The target is the anti-sigma factor antagonist from Micromonospora globispora.

Target sequence: MGQSSDRFHVEMSVGDLVVDVRAVGEVDIATVGSFRAALWAAPARPVLRVDLSGVRVLSAAGVRALVAAHLRVRARGGELELVDPDPVVARVLRATGLQRVMPVRQSALAGELVPA

Starting minibinder sequence: MSELERFIEEQADPEDREIKRRILDDLMREYGLSEEELERLYRRFARSGEGRNFVDVLIFIIRFLPRN

All structures and shifts in binding described here are computed rather than measured.

The changes p.Asp13Pro and p.Asp16Glu are predicted to leave the binder holding the target less tightly. Binder position 13, in a loop, makes no lasting contact as either residue. In helix 2, Glu16 still rests on target Ala95 and adds a salt bridge to target Arg94. However, binder Glu15 and Asp26 lose their salt bridges to target Arg91 and Arg64, which may outweigh both this gain and some new packing elsewhere. The starting design remains the current lead.

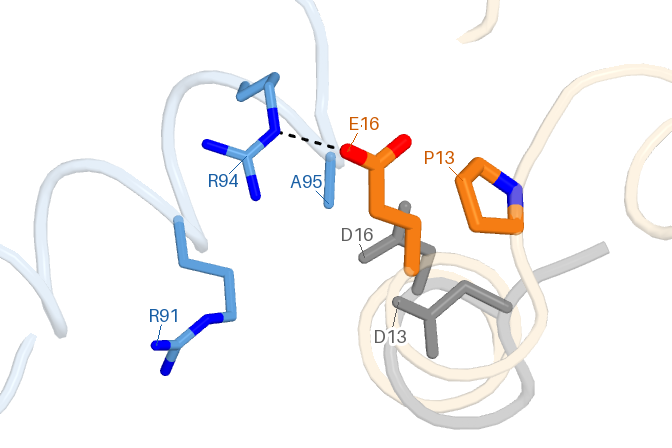
The changes p.Asp16Glu and p.Asp13Pro, with old side chains in gray, new ones in orange, and target Arg91, Arg94 and Ala95 in blue. Each close-up shows one of several predicted models, with close polar atoms joined by dashes; the description keeps to bonds found in a majority of the models.

In silico, the affinity of the p.Glu15Trp and p.Ile23Tyr variant declines sharply. In the current lead, helix 2 pairs Glu15 with target Arg91 and fits Ile23 against target Ala60, Val63 and Thr96. The variant cannot be placed reliably, so its contacts are unknown. A lost charge pair and crowding by tyrosine are both plausible causes, and neither change is kept.

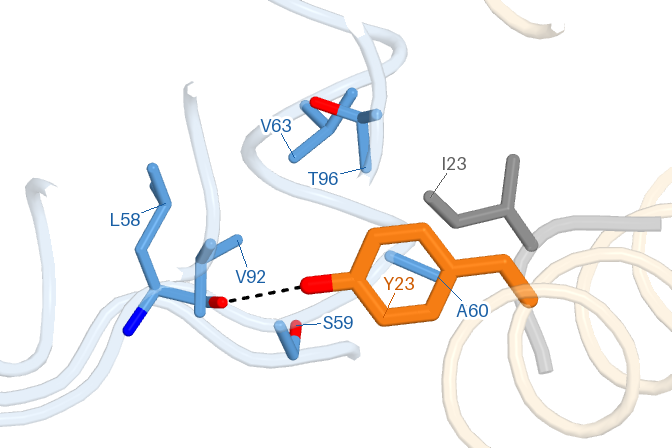
The change p.Ile23Tyr, with target residues including Ala60, Val63, Val92 and Thr96.

According to the structural model, p.Lys20Gln with p.Arg22Ala increases binding. In helix 2, Lys20 only grazes target Ala95, whereas Gln20 forms a hydrogen bond to its backbone. Binder position 22 brushes target Ala60 before and after. The amide's new bond is the likelier explanation, although the two changes are not tested apart. This variant becomes the current lead.

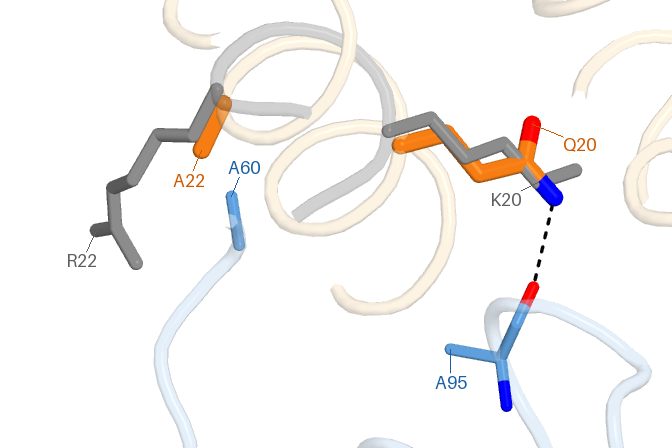
The changes p.Lys20Gln and p.Arg22Ala, with target Ala60 and Ala95.

Bearing p.Glu30Tyr and p.Arg40Glu, the binder is expected to bind much more strongly. Tyr30, in helix 2, gives up the glutamate's salt bridge to target Arg64 but still lies against that residue, and binder Ile59 loses touch with target Leu71. Position 40, in helix 3, has no stable contact either way. An aromatic ring can offer arginine a broad packing surface, but the contacts alone do not explain so large a gain or assign it to one change. Both are carried forward.

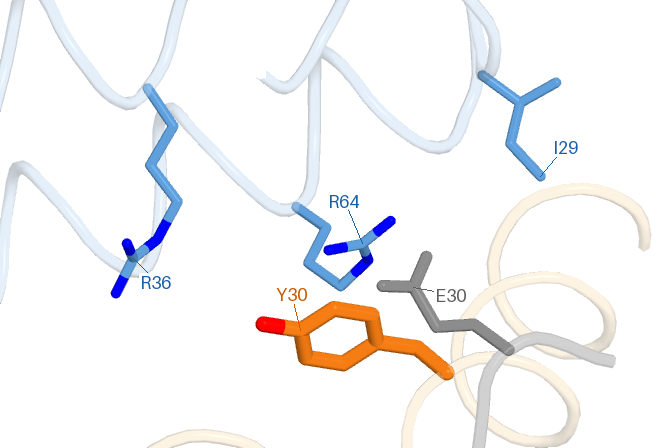
The change p.Glu30Tyr, with target Ile29, Arg36 and Arg64.

With p.Arg29Glu and p.Tyr30His, the modelled grip is about as tight as before. Binder position 29, in helix 2, stays clear of the target. His30 preserves the packing against target Arg64 and adds a hydrogen bond to it, suggesting that another flat ring can stand in for tyrosine. The current lead is retained.

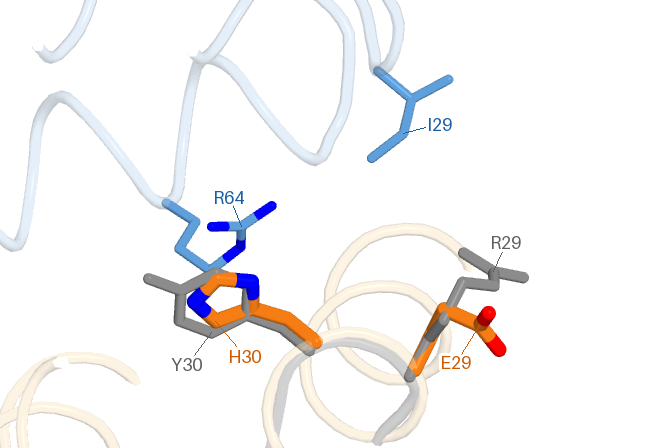
The changes p.Tyr30His and p.Arg29Glu, with target Ile29 and Arg64.

For p.Arg29Ala with p.Val55Leu, the prediction is reduced binding. Binder position 29 again has no steady partner. Val55, in helix 4, makes a backbone-to-backbone hydrogen bond with target Thr96 and nestles among target Gly97, Leu98, Arg100 and Val101. Leu55 loses the bond and the Arg100 contact, and packing shifts further along the helix. Leucine's longer reach may push the backbones apart. The variant is set aside.

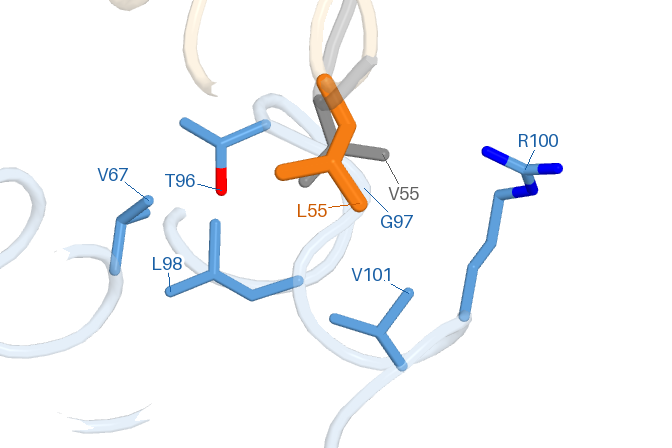
The change p.Val55Leu, with target Val67, Thr96, Gly97, Leu98, Arg100 and Val101.

Together, p.Gln20Leu and p.Tyr30Leu are expected to leave the binder less tightly bound. Leu20 touches target Thr96, but its side chain cannot reproduce the hydrogen bond to target Ala95. Leu30 still meets target Arg64, though without a ring, and helix 4 loses some contacts while regaining target Leu71. Either change could be responsible, and the current lead keeps Gln20 and Tyr30.

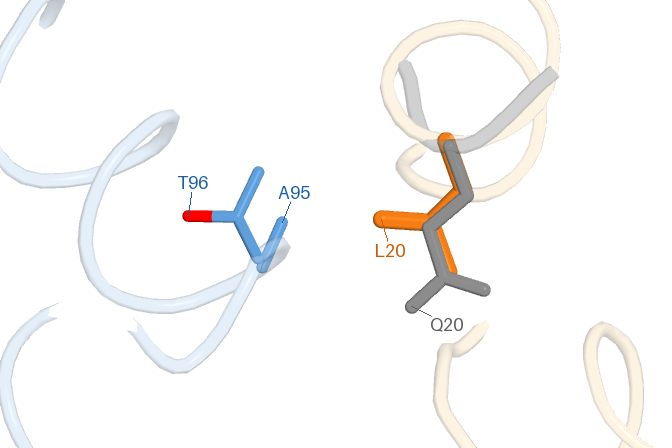
The change p.Gln20Leu, with target Ala95 and Thr96.

The computed affinity of the p.Glu15Gln and p.Val55Ile variant is on par with the current lead. Gln15 trades the salt bridge to target Arg91 for packing and a backbone hydrogen bond with the same residue. Ile55 retains all of valine's contacts, including the bond to target Thr96. Isoleucine and valine both branch at the beta carbon, unlike leucine, so that shape may be what suits the site. The current lead stands.

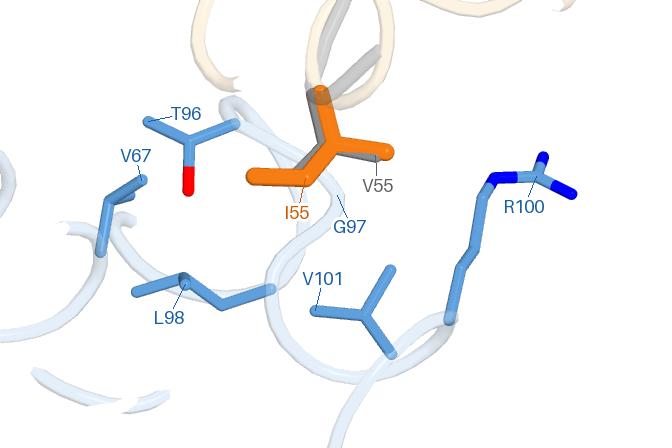
The change p.Val55Ile, with target Val67, Thr96, Gly97, Leu98, Arg100 and Val101.

In the model, p.Leu58Phe with p.Arg63Val decreases binding. Both lie in helix 4. Where Leu58 only skims the surface, Phe58 presses on target Val63, Arg64 and Val67, while the shorter binder Val63 largely gives up arginine's contact with target Leu71. Binder Leu27 and Ile62 also lose target Arg64, and Ile62 loses target Ala68, so the ring may gain its contacts at its neighbours' expense. Neither change is adopted.

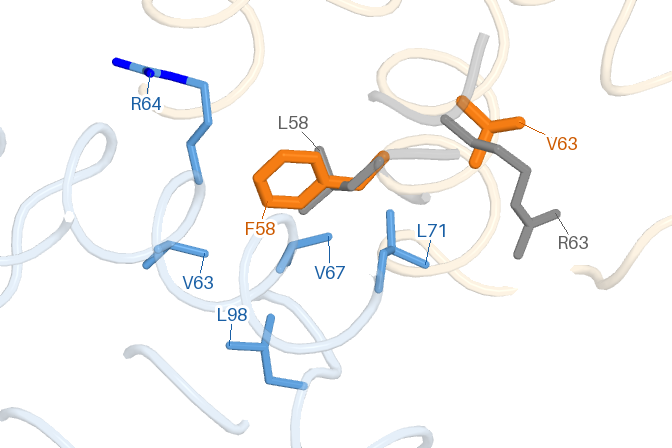
The changes p.Leu58Phe and p.Arg63Val, with target Val63, Arg64, Val67, Leu71 and Leu98.

Carrying p.Ile23Val and p.Ile62Val, the binder has roughly unchanged predicted strength. Val23 keeps target Ala60 and Val63 but no longer reaches Thr96. In helix 4, Val62 keeps target Val67, Ala68 and Leu71 but loses Arg64, and binder Leu58 settles against target Val67. Both sites seem to tolerate a slightly smaller hydrophobic residue. The current lead retains its isoleucines.

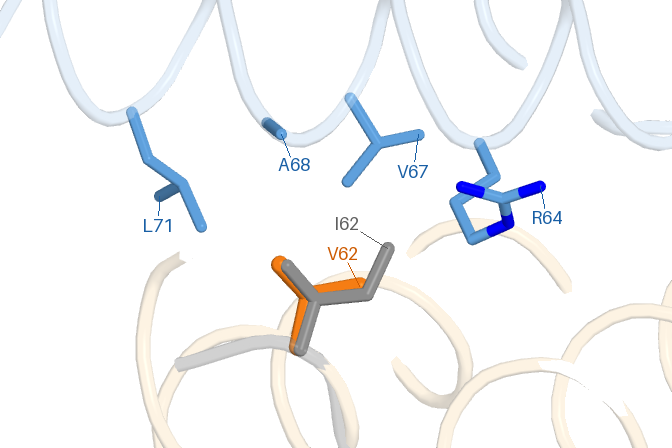
The change p.Ile62Val, with target Arg64, Val67, Ala68 and Leu71.

The p.Gln20Val and p.Asp26Ile variant's predicted grip is far looser than before. In the current lead, Gln20 bonds to target Ala95, and Asp26, also in helix 2, sits on target Ala60 and Ala61 while pairing with target Arg64. Hydrocarbon side chains can supply neither polar interaction. That may explain the decline, but the variant yields no trustworthy structure to check. It is discarded.

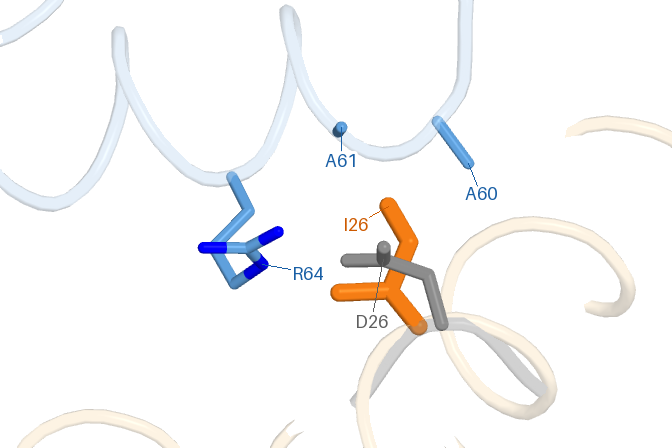
The change p.Asp26Ile, with the variant laid onto the earlier design's pose beside target Ala60, Ala61 and Arg64.

For p.Ile19Met with p.Asp26Asn, the predicted result is greatly reduced binding. In helix 2, Met19 keeps isoleucine's contact with target Val92 but loses Ala95. Asn26 still sits on target Ala60 and Ala61, yet offers Arg64 a hydrogen bond in place of a salt bridge. Binder Arg63 also leaves target Leu71. The charge at position 26 may matter, although methionine could share the blame. The current lead is unchanged.

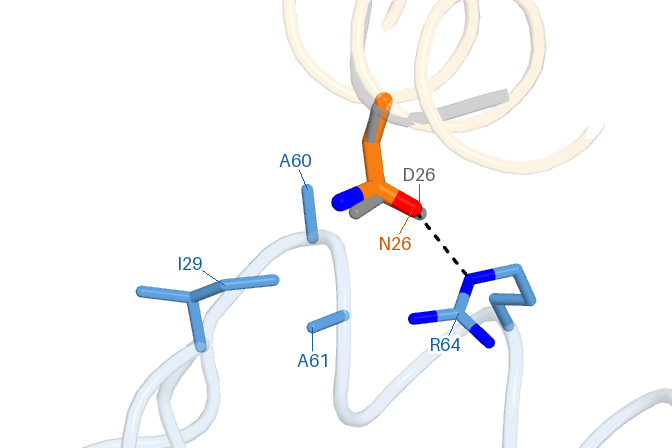
The change p.Asp26Asn, with target Ile29, Ala60, Ala61 and Arg64.

The changes p.Arg29Tyr and p.Tyr30Ile are predicted to leave the binder attached much less tightly. Binder Tyr29, like the arginine it replaces, finds no lasting partner. Ile30 keeps contact with target Arg64 and adds target Ile29, so the contacts do not account for the drop. A preference for a ring at position 30 would fit, as would isoleucine's awkward beta branch at this point in the helix. Both changes are dropped.

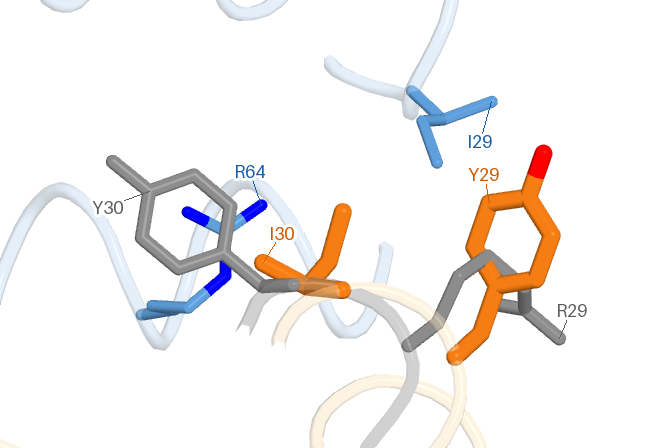
The changes p.Tyr30Ile and p.Arg29Tyr, with target Ile29 and Arg64.

In silico, the p.Phe64Val and p.Pro66Glu variant's affinity improves over the current lead. In helix 4, neither Phe64 nor Val64 engages the target steadily. Pro66 has no partner either, but Glu66 forms a salt bridge with target Arg36. Binder Tyr31 also comes to rest on target Arg64, while binder Arg63 loses target Leu71. The new charge pair and the removal of a helical proline may both help, though a contribution from p.Phe64Val cannot be excluded. This variant becomes the current lead.

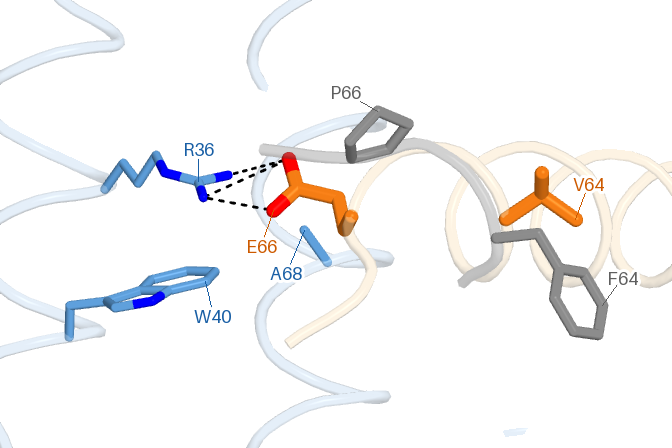
The changes p.Pro66Glu and p.Phe64Val, with the old binder laid onto the new pose beside target Arg36, Trp40 and Ala68.

According to the model, p.Asp26Pro with p.Ile62Lys decreases binding severely. No dependable arrangement of the complex emerges, so any explanation rests on the old contacts. Proline removes the charge that pairs with target Arg64 and may distort helix 2. Lysine puts a positive charge where Ile62 meets that same arginine and the nonpolar target residues Val67, Ala68 and Leu71. The variant is not kept.

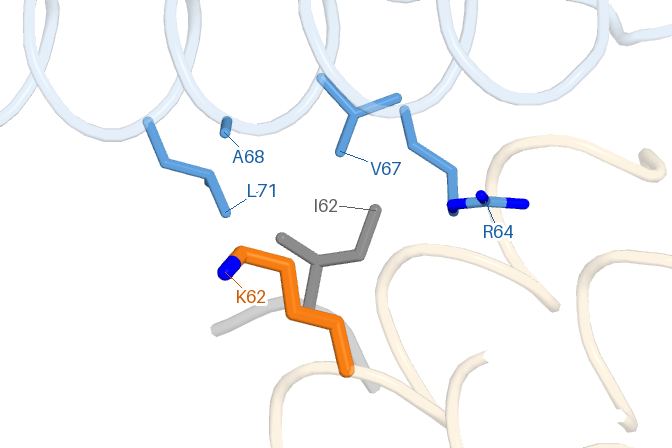
The change p.Ile62Lys, with target Arg64, Val67, Ala68 and Leu71.

Bearing p.Ile23Val and p.Ile62Val, now alongside Val64 and Glu66, the binder is expected to bind about as strongly as the current lead. Val23 again loses target Thr96 and Val62 loses target Arg64, while their other packing persists. These particular contacts again appear dispensable, but trimming brings no clear benefit, and the current lead stays.

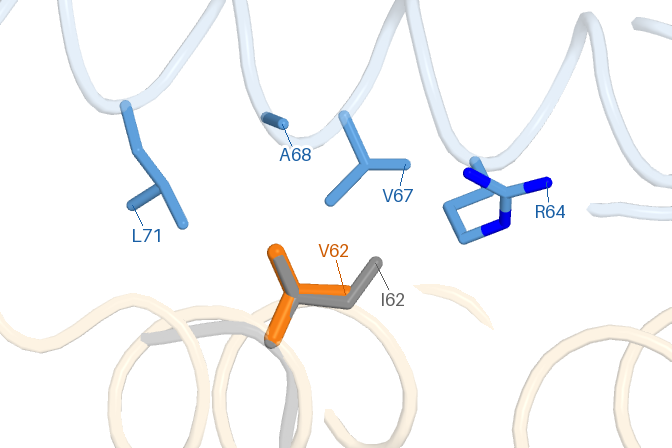
The change p.Ile62Val, beside target Arg64, Val67, Ala68 and Leu71.

The best design overall combines p.Lys20Gln, p.Arg22Ala, p.Glu30Tyr, p.Arg40Glu, p.Phe64Val and p.Pro66Glu. It is predicted to bind far better than the starting design, and its interface is modelled with confidence.

Final sequence: MSELERFIEEQADPEDREIQRAILDDLMRYYGLSEEELEELYRRFARSGEGRNFVDVLIFIIRVLERN

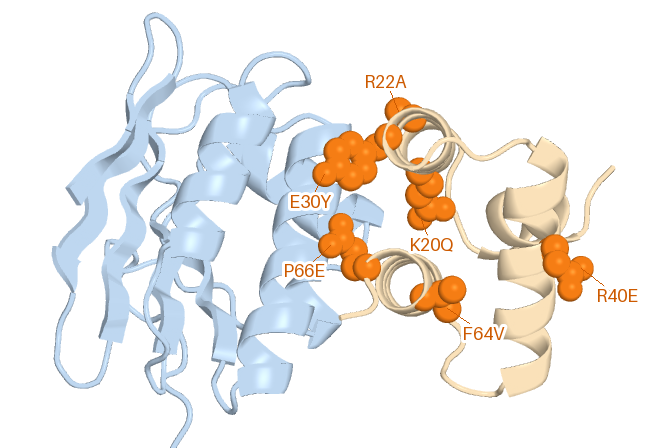
The whole final complex, with the target in pale blue, the binder in pale orange, and side chains that differ from the start as orange spheres.

Against this target, the predictions favor compact hydrophobic residues at the heart of the interface. Isoleucine or valine serves at binder position 23, against target Ala60 and Val63, and at position 62, against target Val67, Ala68 and Leu71. Either also serves at position 55, preserving the backbone bond to target Thr96. Around these, the favored binder residues are Ile19 and Gln20 at target Ala95, Asp26 and a ring at position 30 beside target Arg64, and Glu66 opposite target Arg36. Position 15 accepts glutamate or glutamine next to target Arg91.

Because the changes come in pairs, the cautions for single positions are inferences. The predictions disfavor bulky aromatics at binder positions 15, 23 and 58, aliphatic residues at 20 and 30, leucine at 55, lysine at 62, and loss of the negative charge at 26.